User: The target is a MarR family DNA-binding transcriptional regulator from Oscillospiraceae.

Target sequence: MELNDCINFELNSVQNAVFNYFKGKLSPYDVTPIQYALLKCLWTEDMQTPTQLAQTLHLDTSSITGILARLEKKELIERIYNQQDRRSIHVHLLESGVALQKPIEDAIMEANKEIITGIDPEDYKFFRSQLKIIEANAKSK

Starting antibody Fv, numbered sequentially along each chain: VH: QVQLVQSGAEVKKPGASVKVSCKAFGYTFNRRLIHWVRQAPGQGLEWVGWIIPEFGITNYAQKFQGRVTMTRDTSISTAYMELSRLRSDDTAVYYCARAENPSNPYFIWGQGTMVTVSS VL: DIQMTQSPSSVSASVGDRVTIACRASESVGNYFNWYQQRPGKAPQLLIYAASNLQSGVPSRFSGSGSGTDFTLTINSLQPEDFATYYCQQYGNLILTFGGGTKLEIK

The two are predicted to dock like this:
């Protein structure tokens, strides 16, 4: 078996290329791909808890805390006490975090269209279903 | 402590352009939006647009689209609003404003710049 | 675009009176809503932010209420310094939309 025939190596190679492409698309806004994912959660529904964000993004609490700290330093979000939930901290979009939604979402939408250029839409749909099967098989072991 | 200081009054003829400056003091000139708002004599307040100084990203009111250009020079903490093809109804005080409170921001306003457009 | 309808456009009142100013948004702005006071020749000054919170240094005779689309500024026991023009303002969509203003004049 050649190295390029190993599914782990092949997927890692594709992931690295796609990640670097999207990182480049987000760099004008000083936002990393994982920071984009967190902001996307808040653009959908502001005032979420770190636990809710961690669950949605499939990350542990320490990882979410680190991402939130970086976004807060960039003045895109803040962590505040929610007056209606006396036991938790809620994550709130700041003005700049809201203002960046349109340009970032436009860039991501265009990047997604670009990265699948030349793939028939039905083939892409099938490919995505096969990725789900691979993921399920890997997790069952 | 946060202050916005604008350039002085301008008198222009119809068809000319005007460029108003807004210099920020007392904070890092960064990602907070700088809004531009105008008020014609005896009239209410009208939003012109905003800029994010760090990125140069702008959003203009539809009424001013094509005539307004907002820029900045981050090295001197200054935002600019340029309005072209001036008409007599562009006579107004032009304000820059910035939100101060990150949670529910209130706005710090510049002192205003009177722009008079007359033949 | 969100439209802000402010009423009344002017009010004549005496020192000690109670005045109520209303503002209606064409669609919900939540509590992304402010009240300003503007004296002649001056920039607007914030009175109330997030619909109901008094800005630091604003006298307790000012109060704001409402949410969503309907908002009210109330001034209890008017003072000579309260005669000015009042504006409502929304920023729920990062566009600053102002009401037409209410000029409060001494009777």
């Amino acid at each position: 078996m050649e190295l390029n025939d190993c599914i782990n190596f092949e997927l890692n190679s594709v992931q690295n290329a796609v990640f670097n492409y999207f990182k480049g698309k987000l760099s004008p806004y000083d936002v990393t791909p994982i920071q984009y994912a967190l902001l996307k959660c808040l653009w959908t529904e502001d005032m979420q808890t770190p636990t809710q964000l961690a669950q949605t993004l499939h990350l542990d609490t320490s990882s979410i805390t680190g991402i939130l700290a970086r976004l807060e330093k960039k003045e895109l979000i803040e962590r505040i006490y929610n007056q209606q939930d006396r036991r938790s901290i809620h994550v709130h979009l700041l003005e700049s975090g809201v203002a960046l939604q349109k340009p970032i979402e436009d860039a991501i939408m265009e990047a997604n269209k670009e990265i699948i250029t030349g793939i028939d839409p039905e083939d892409y749909k099938f490919f995505r279903s096969q990725l789900k099967i691979i993921e399920a098989n890997a997790k069952s072991k | 402590q946060v202050q916005l200081v604008q350039s002085g009054a301008e008198v222009k003829k119809p068809g000319a352009s005007v460029k108003v400056s807004c210099k920020a003091f007392g904070y890092t000139f960064n990602r907070r939006l700088i809004h531009w708002v105008r008020q014609a004599p005896g009239q209410g307040l009208e939003w012109v647009g905003w800029i994010i100084p760090e990125f140069g990203i702008t959003n203009y009111a539809q009424k001013f689209q094509g005539r307004v250009t907002m820029t900045r020079d981050t090295s001197i903490s200054t935002a600019y609003m340029e309005l072209s093809r001036l008409r007599s109804d562009d006579t107004a005080v032009y304000y820059c404003a910035r939100a101060e409170n990150p949670s529910n921001p209130y706005f710090i306003w510049g002192q205003g710049t009177m722009v008079t457009v007359s033949s | 675009d969100i439209q802000m309808t402010q009423s009344p456009s002017s009010v004549s009142a005496s020192v000690g009176d109670r005045v109520t100013i209303a503002c209606r948004a064409s669609e919900s702005v939540g509590n992304y809503f402010n009240w300003y006071q503007q004296r002649p020749g001056k920039a607007p000054q914030l009175l109330i932010y997030a619909a109901s919170n008094l800005q630091s240094g604003v006298p307790s005779r000012f109060s704001g209420s409402g949410s969503g689309t309907d908002f009210t500024l109330t001034i209890n026991s008017l003072q000579p310094e309260d005669f000015a023009t009042y504006y409502c303002q929304q920023y729920g969509n990062l566009i600053l939309t102002f009401g037409g203003g209410t000029k409060l004049e001494i009777k």

Reply: Every structure, gain, loss and neutral result here is a computational estimate rather than a measurement.

User: What happens in the first round, with VH lysine in place of Arg32, threonine in place of Ile57 and asparagine in place of Ser103, plus VL valine in place of Leu94?

Reply: The combination is predicted to be very harmful. Originally, VH Arg32 forms a salt bridge with target Glu75, VH Ile57 rests against target Tyr29 and Pro103, and VH Ser103 hydrogen-bonds to target Glu78. VL Leu94 lies against target Glu95, Val98 and Ala99. The variant cannot be placed reliably, and no single substitution can be blamed.

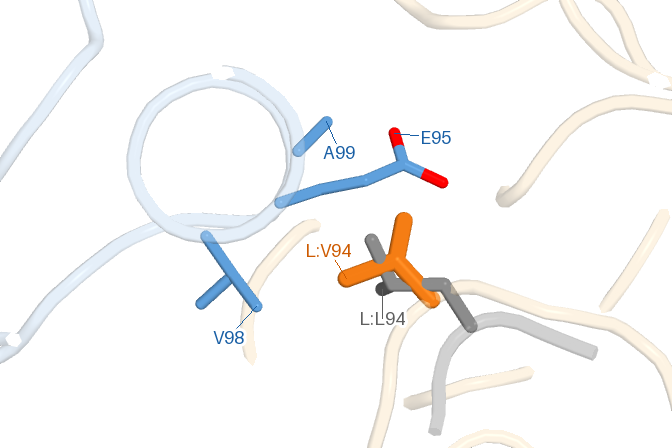
VL valine (orange) in place of Leu94 (gray), with target Glu95, Val98 and Ala99 (blue). Throughout, dashed lines are the polar contacts of just the one model drawn; only those that persist from model to model count as bonds in the text.

User: What about VH glutamine in place of Arg31, phenylalanine in place of Leu33, glutamine in place of Phe55 and glycine in place of Ser103?

Reply: These are predicted to be very harmful too. Besides VH Ser103, they replace VH Arg31, which pairs with target Asp30; VH Leu33, which meets target Glu95 and Ala99; and VH Phe55, which covers target Pro28, Tyr29, Asp30 and Leu100. The new arrangement is too uncertain to show which loss matters.

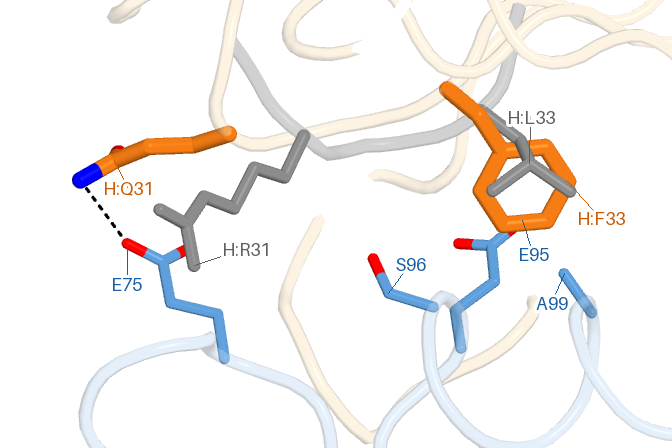
Overlay of VH glutamine in place of Arg31 and phenylalanine in place of Leu33, with target Glu75, Glu95, Ser96 and Ala99.

User: And VH aspartate in place of Arg32, alone?

Reply: A severely harmful effect is predicted, with no dependable pose. This CDR-H1 arginine pairs with target Glu75, so reversing its charge probably turns attraction into repulsion.

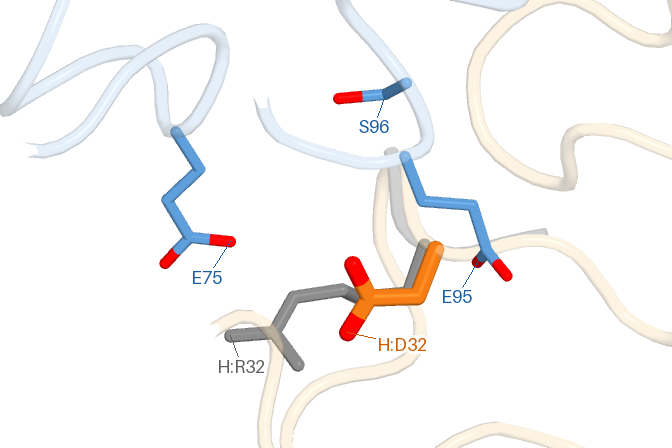
VH aspartate in place of Arg32, with target Glu75, Glu95 and Ser96.

User: How does VL valine in place of Leu94 fare by itself?

Reply: It is predicted to be harmless, but brings no gain and is not kept. The smaller hydrophobic side chain in CDR-L3 still reaches target Glu95, Val98 and Ala99, although VH Leu33 loses a backbone hydrogen bond to target Glu95. The first round's loss therefore probably involves its VH substitutions.

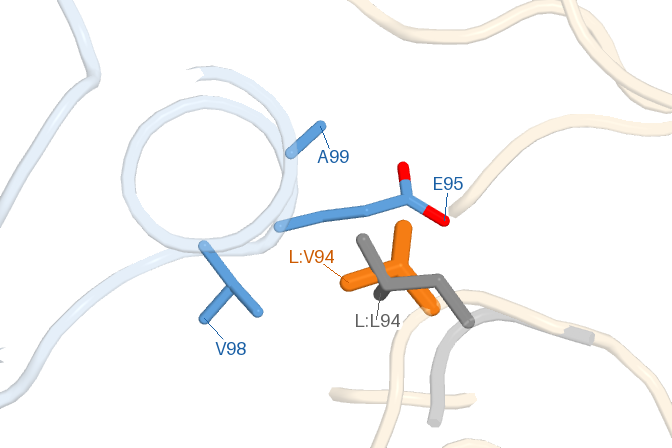
VL valine in place of Leu94, with target Glu95, Val98 and Ala99.

User: What does VH lysine in place of Trp50 do?

Reply: It is predicted to be highly harmful. The CDR-H2 tryptophan sits against target Ala99, on a helix, and with lysine no convincing complex emerges. A flexible, charged side chain is presumably a poor cover for that nonpolar spot.

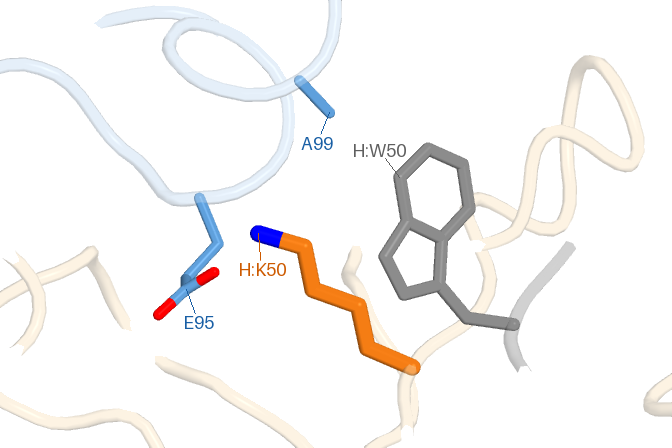
VH lysine in place of Trp50, with target Glu95 and Ala99.

User: Suppose VH takes asparagine in place of Arg31, phenylalanine in place of Leu33 and valine in place of Phe55, with VL isoleucine in place of Leu94?

Reply: That set is predicted to be very harmful, so the starting antibody remains the working design. The old residues touch the target around Asp30, Lys74 and the Glu95 helix; the new contacts are unresolved. VH Phe33 and the loss of VH Phe55 recur from the second round, making both suspects, though neither is isolated.

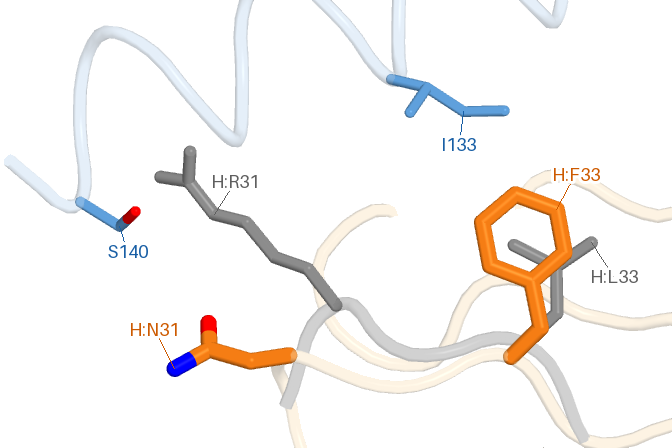
Overlay of VH asparagine in place of Arg31 and phenylalanine in place of Leu33, with target Ile133 and Ser140.

User: What about VH lysine in place of Arg31?

Reply: This is predicted to be helpful and enters the working design. The CDR-H1 arginine's salt bridge to target Asp30 and its contacts with target Lys74 give way to lysine lying against target Glu75, while the backbone hydrogen bond to target Ser96 persists. A slimmer positive side chain may suit that acidic neighbor, but the contacts alone do not explain the gain.

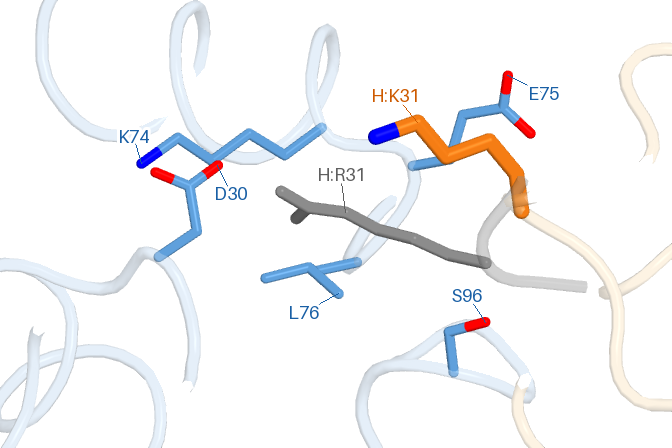
VH lysine in place of Arg31, with target Asp30, Lys74, Glu75, Leu76 and Ser96.

User: And VH asparagine in place of Ala99, with VL arginine in place of Tyr32?

Reply: The pair is predicted to be harmless, and the working design stays unchanged. Either residue at VH position 99 only grazes target Glu95. In CDR-L1, arginine trades tyrosine's faint contact with target His92 for a salt bridge to target Asp46, without net benefit.

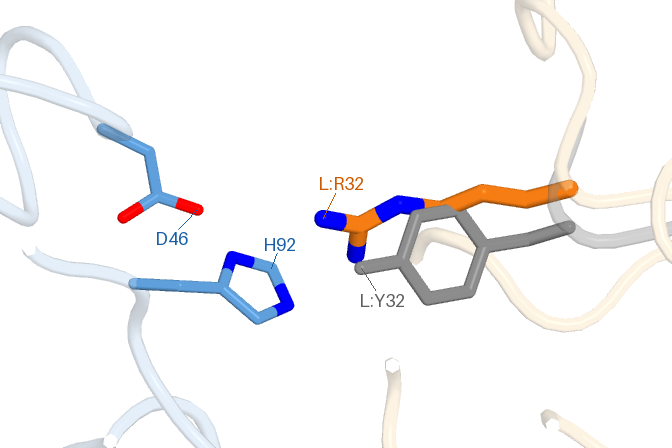
VL arginine in place of Tyr32, with target Asp46 and His92.

User: How about VH tyrosine in place of Trp50, tyrosine in place of Pro102 and lysine in place of Phe107, plus VL valine in place of Tyr32?

Reply: Together they are predicted to be harmless, but are not adopted. VH Tyr50 still covers target Ala99, suggesting that another aromatic ring serves where lysine does not. In CDR-H3, Pro102 touches target Leu94, whereas tyrosine meets target Ile80 and His92 and forms a backbone hydrogen bond to target Glu78. VH Ser103 loses its bond to that glutamate, while VH Tyr106 gains one to target Glu95, so the changes may cancel. VH Lys107 and VL Val32 make no lasting contact.

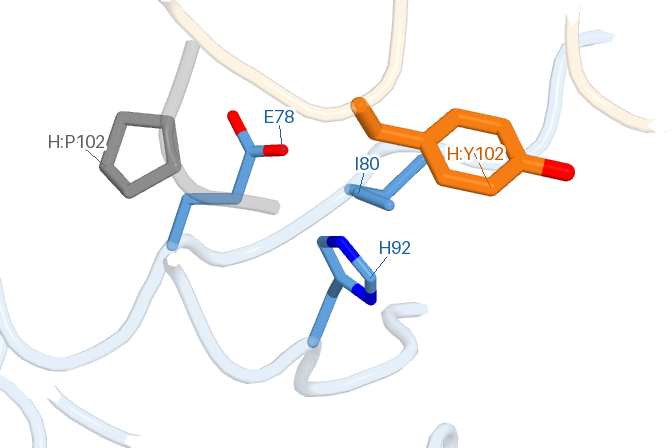
Overlay of VH tyrosine in place of Pro102, with target Glu78, Ile80 and His92.

User: What comes of VH tyrosine in place of Ile52, leucine in place of Ile57 and aspartate in place of Asn104, with VL arginine in place of Tyr32?

Reply: The prediction is that they are helpful, and all four carry forward. In CDR-H2, Ile52 touches target Ala99, while the larger tyrosine spans target Ser96, Ala99 and Leu100. VH Leu57 sits more loosely than isoleucine against target Tyr29 and Pro103. VH Asp104 has no stable partner, VL Arg32 only brushes target Asp46, and VH Ser103 adds a backbone hydrogen bond to target Glu78. Broader coverage of the helix is a plausible cause, but the credit belongs to the group.

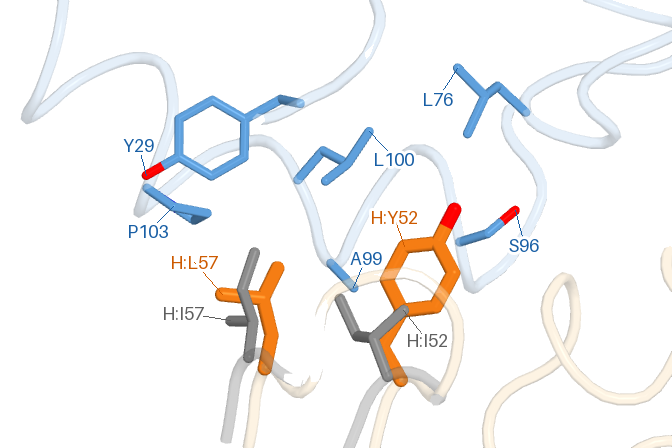
VH tyrosine in place of Ile52 and leucine in place of Ile57, with target Tyr29, Leu76, Ser96, Ala99, Leu100 and Pro103.

User: And VH tyrosine in place of both Lys31 and His35?

Reply: This round is predicted to be very harmful. Yet VH Tyr31 still touches target Glu75, and VH Tyr35 retains the hydrogen bond to target Glu95. VH Ser103 does lose its backbone bond to target Glu78. Added bulk or lost positive charge may matter, but the contacts hardly explain so large a drop.

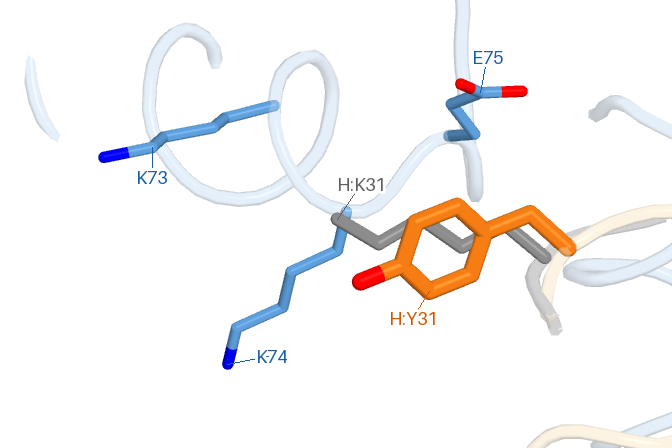
VH tyrosine in place of Lys31, with target Lys73, Lys74 and Glu75.

User: What about VH threonine in place of Lys31, isoleucine in place of Leu33 and tyrosine in place of Phe55, plus VL lysine in place of Arg32?

Reply: A strongly harmful result is predicted. VH Thr31 gains hydrogen bonds to target Glu75 and Ser96, and VH Tyr55 gains one to the backbone of target Tyr29. However, VH position 33 loses target Ser96 and Ala99, VH position 55 loses target Pro28 and Asp30, and VL position 32 loses its light touch on target Asp46. The new bonds may not make up for thinner packing.

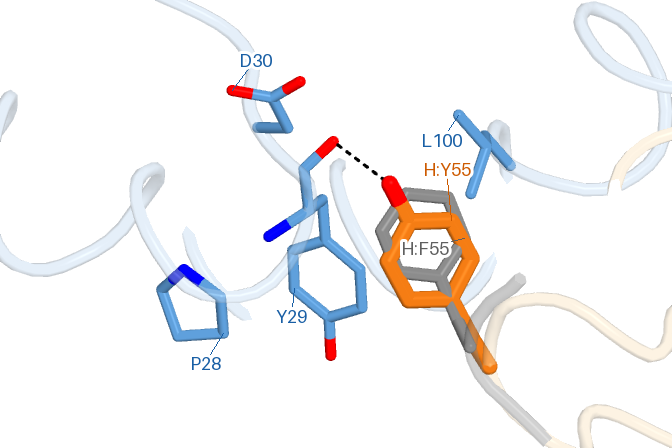
VH tyrosine in place of Phe55, with target Pro28, Tyr29, Asp30 and Leu100.

User: How do VH glycine in place of Ser103 and alanine in place of Pro105 fare?

Reply: They are predicted to be helpful and join the working design. Glycine gives up serine's side-chain bond to target Glu78, but its backbone now bonds to both target Glu78 and His92. VH position 105 has no persistent contact before or after. VH Asp104 now meets target Leu94 and bonds to the backbone of target Glu95, despite their like charges, while VH Phe55 loses target Pro28. Together, the substitutions may free CDR-H3 to settle against the target's strands.

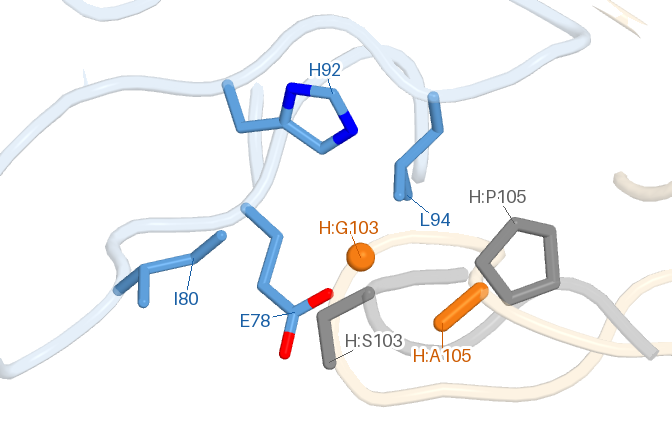
VH glycine in place of Ser103 and alanine in place of Pro105, with target Glu78, Ile80, His92 and Leu94.

User: What about VH lysine in place of Glu54, with VL isoleucine in place of Gly30?

Reply: This is predicted to be harmless, and is not retained. In CDR-H2, lysine replaces a like-charge encounter with target Asp30 with a salt bridge, and VH Phe55 regains target Pro28. VL position 30 makes no regular contact either way. The contacts do not show why better charge matching gains nothing.

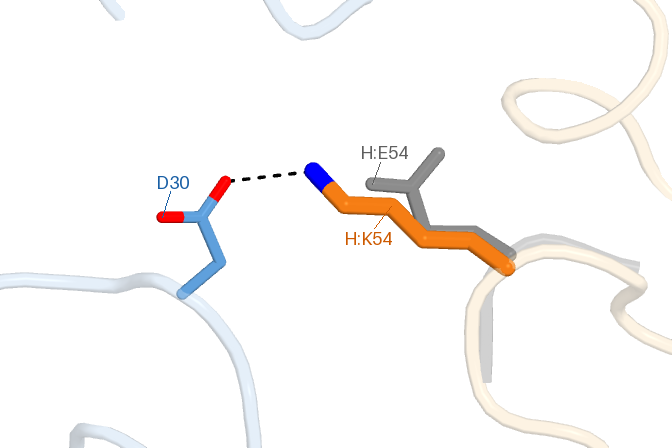
VH lysine in place of Glu54, with target Asp30.

User: And VH lysine in place of Glu54, with VL asparagine in place of Ile95?

Reply: Again the pair is predicted to be harmless, leaving the working design as it is. The bridge to target Asp30 reappears and VH Lys31 gains a backbone bond to target Ser96, while neither residue at VL position 95 engages steadily. The cost of shedding water may offset the new charge attraction.

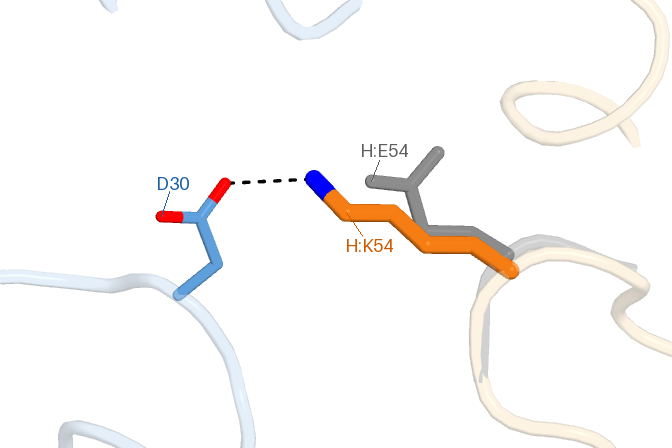
VH lysine in place of Glu54, shown with target Asp30.

User: What does VH tyrosine in place of Leu57 do?

Reply: It is predicted to be very harmful, leaving no trustworthy pose. The CDR-H2 leucine only skims target Leu100 and Pro103. Since isoleucine is also accommodated here, the larger, rigid ring may lack room.

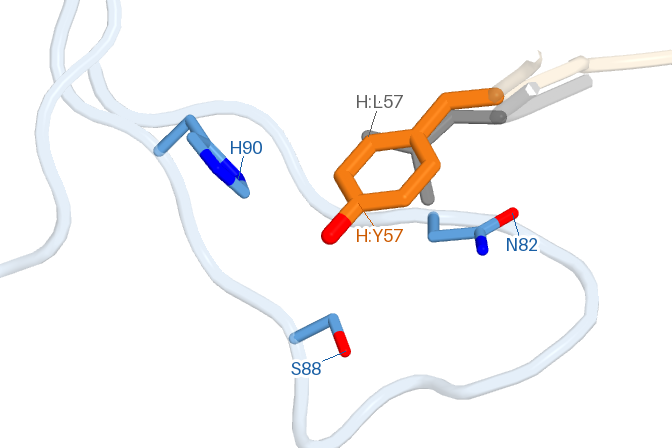
Overlay of VH tyrosine in place of Leu57, with target Asn82, Ser88 and His90.

User: Which design is best overall, and what does this target want?

Reply: The working design from round thirteen is predicted to be far better than the start. It carries VH Lys31, Tyr52, Leu57, Gly103, Asp104 and Ala105, plus VL Arg32.

Final sequence: VH: QVQLVQSGAEVKKPGASVKVSCKAFGYTFNKRLIHWVRQAPGQGLEWVGWIYPEFGLTNYAQKFQGRVTMTRDTSISTAYMELSRLRSDDTAVYYCARAENPGDAYFIWGQGTMVTVSS VL: DIQMTQSPSSVSASVGDRVTIACRASESVGNRFNWYQQRPGKAPQLLIYAASNLQSGVPSRFSGSGSGTDFTLTINSLQPEDFATYYCQQYGNLILTFGGGTKLEIK

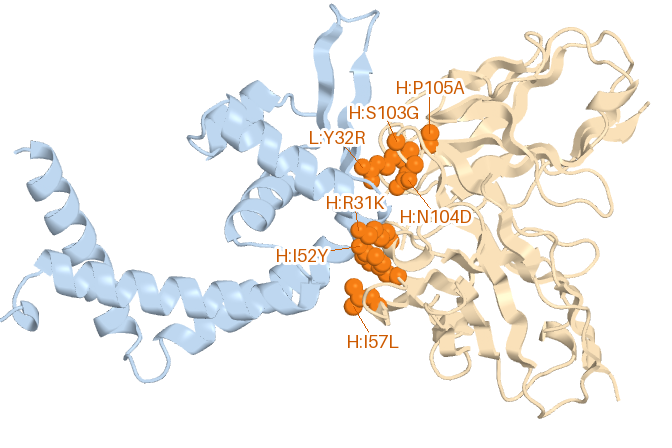
The final complex, with the target pale blue, the binder pale orange and side chains that differ from the start as orange spheres.

The predictions favor covering the target's helix from Glu95 to Leu100 with aliphatic side chains at VH 33 and VL 94 and aromatic rings at VH 50 and 52, while VH His35 hydrogen-bonds to target Glu95 and VH Phe55 spans target Tyr29 and Leu100. They also favor VH Lys31 and Arg32 beside target Glu75, and VH Gly103 together with Ala105, with the CDR-H3 backbone bonding to target Glu78 and His92.

They disfavor aspartate at VH 32, lysine at VH 50, tyrosine at VH 57, paired tyrosines at VH 31 and 35, and the combinations that replace both VH Leu33 and Phe55. Added salt bridges to target Asp30 or Asp46 show no clear predicted benefit of their own, so preserving close packing appears to matter more.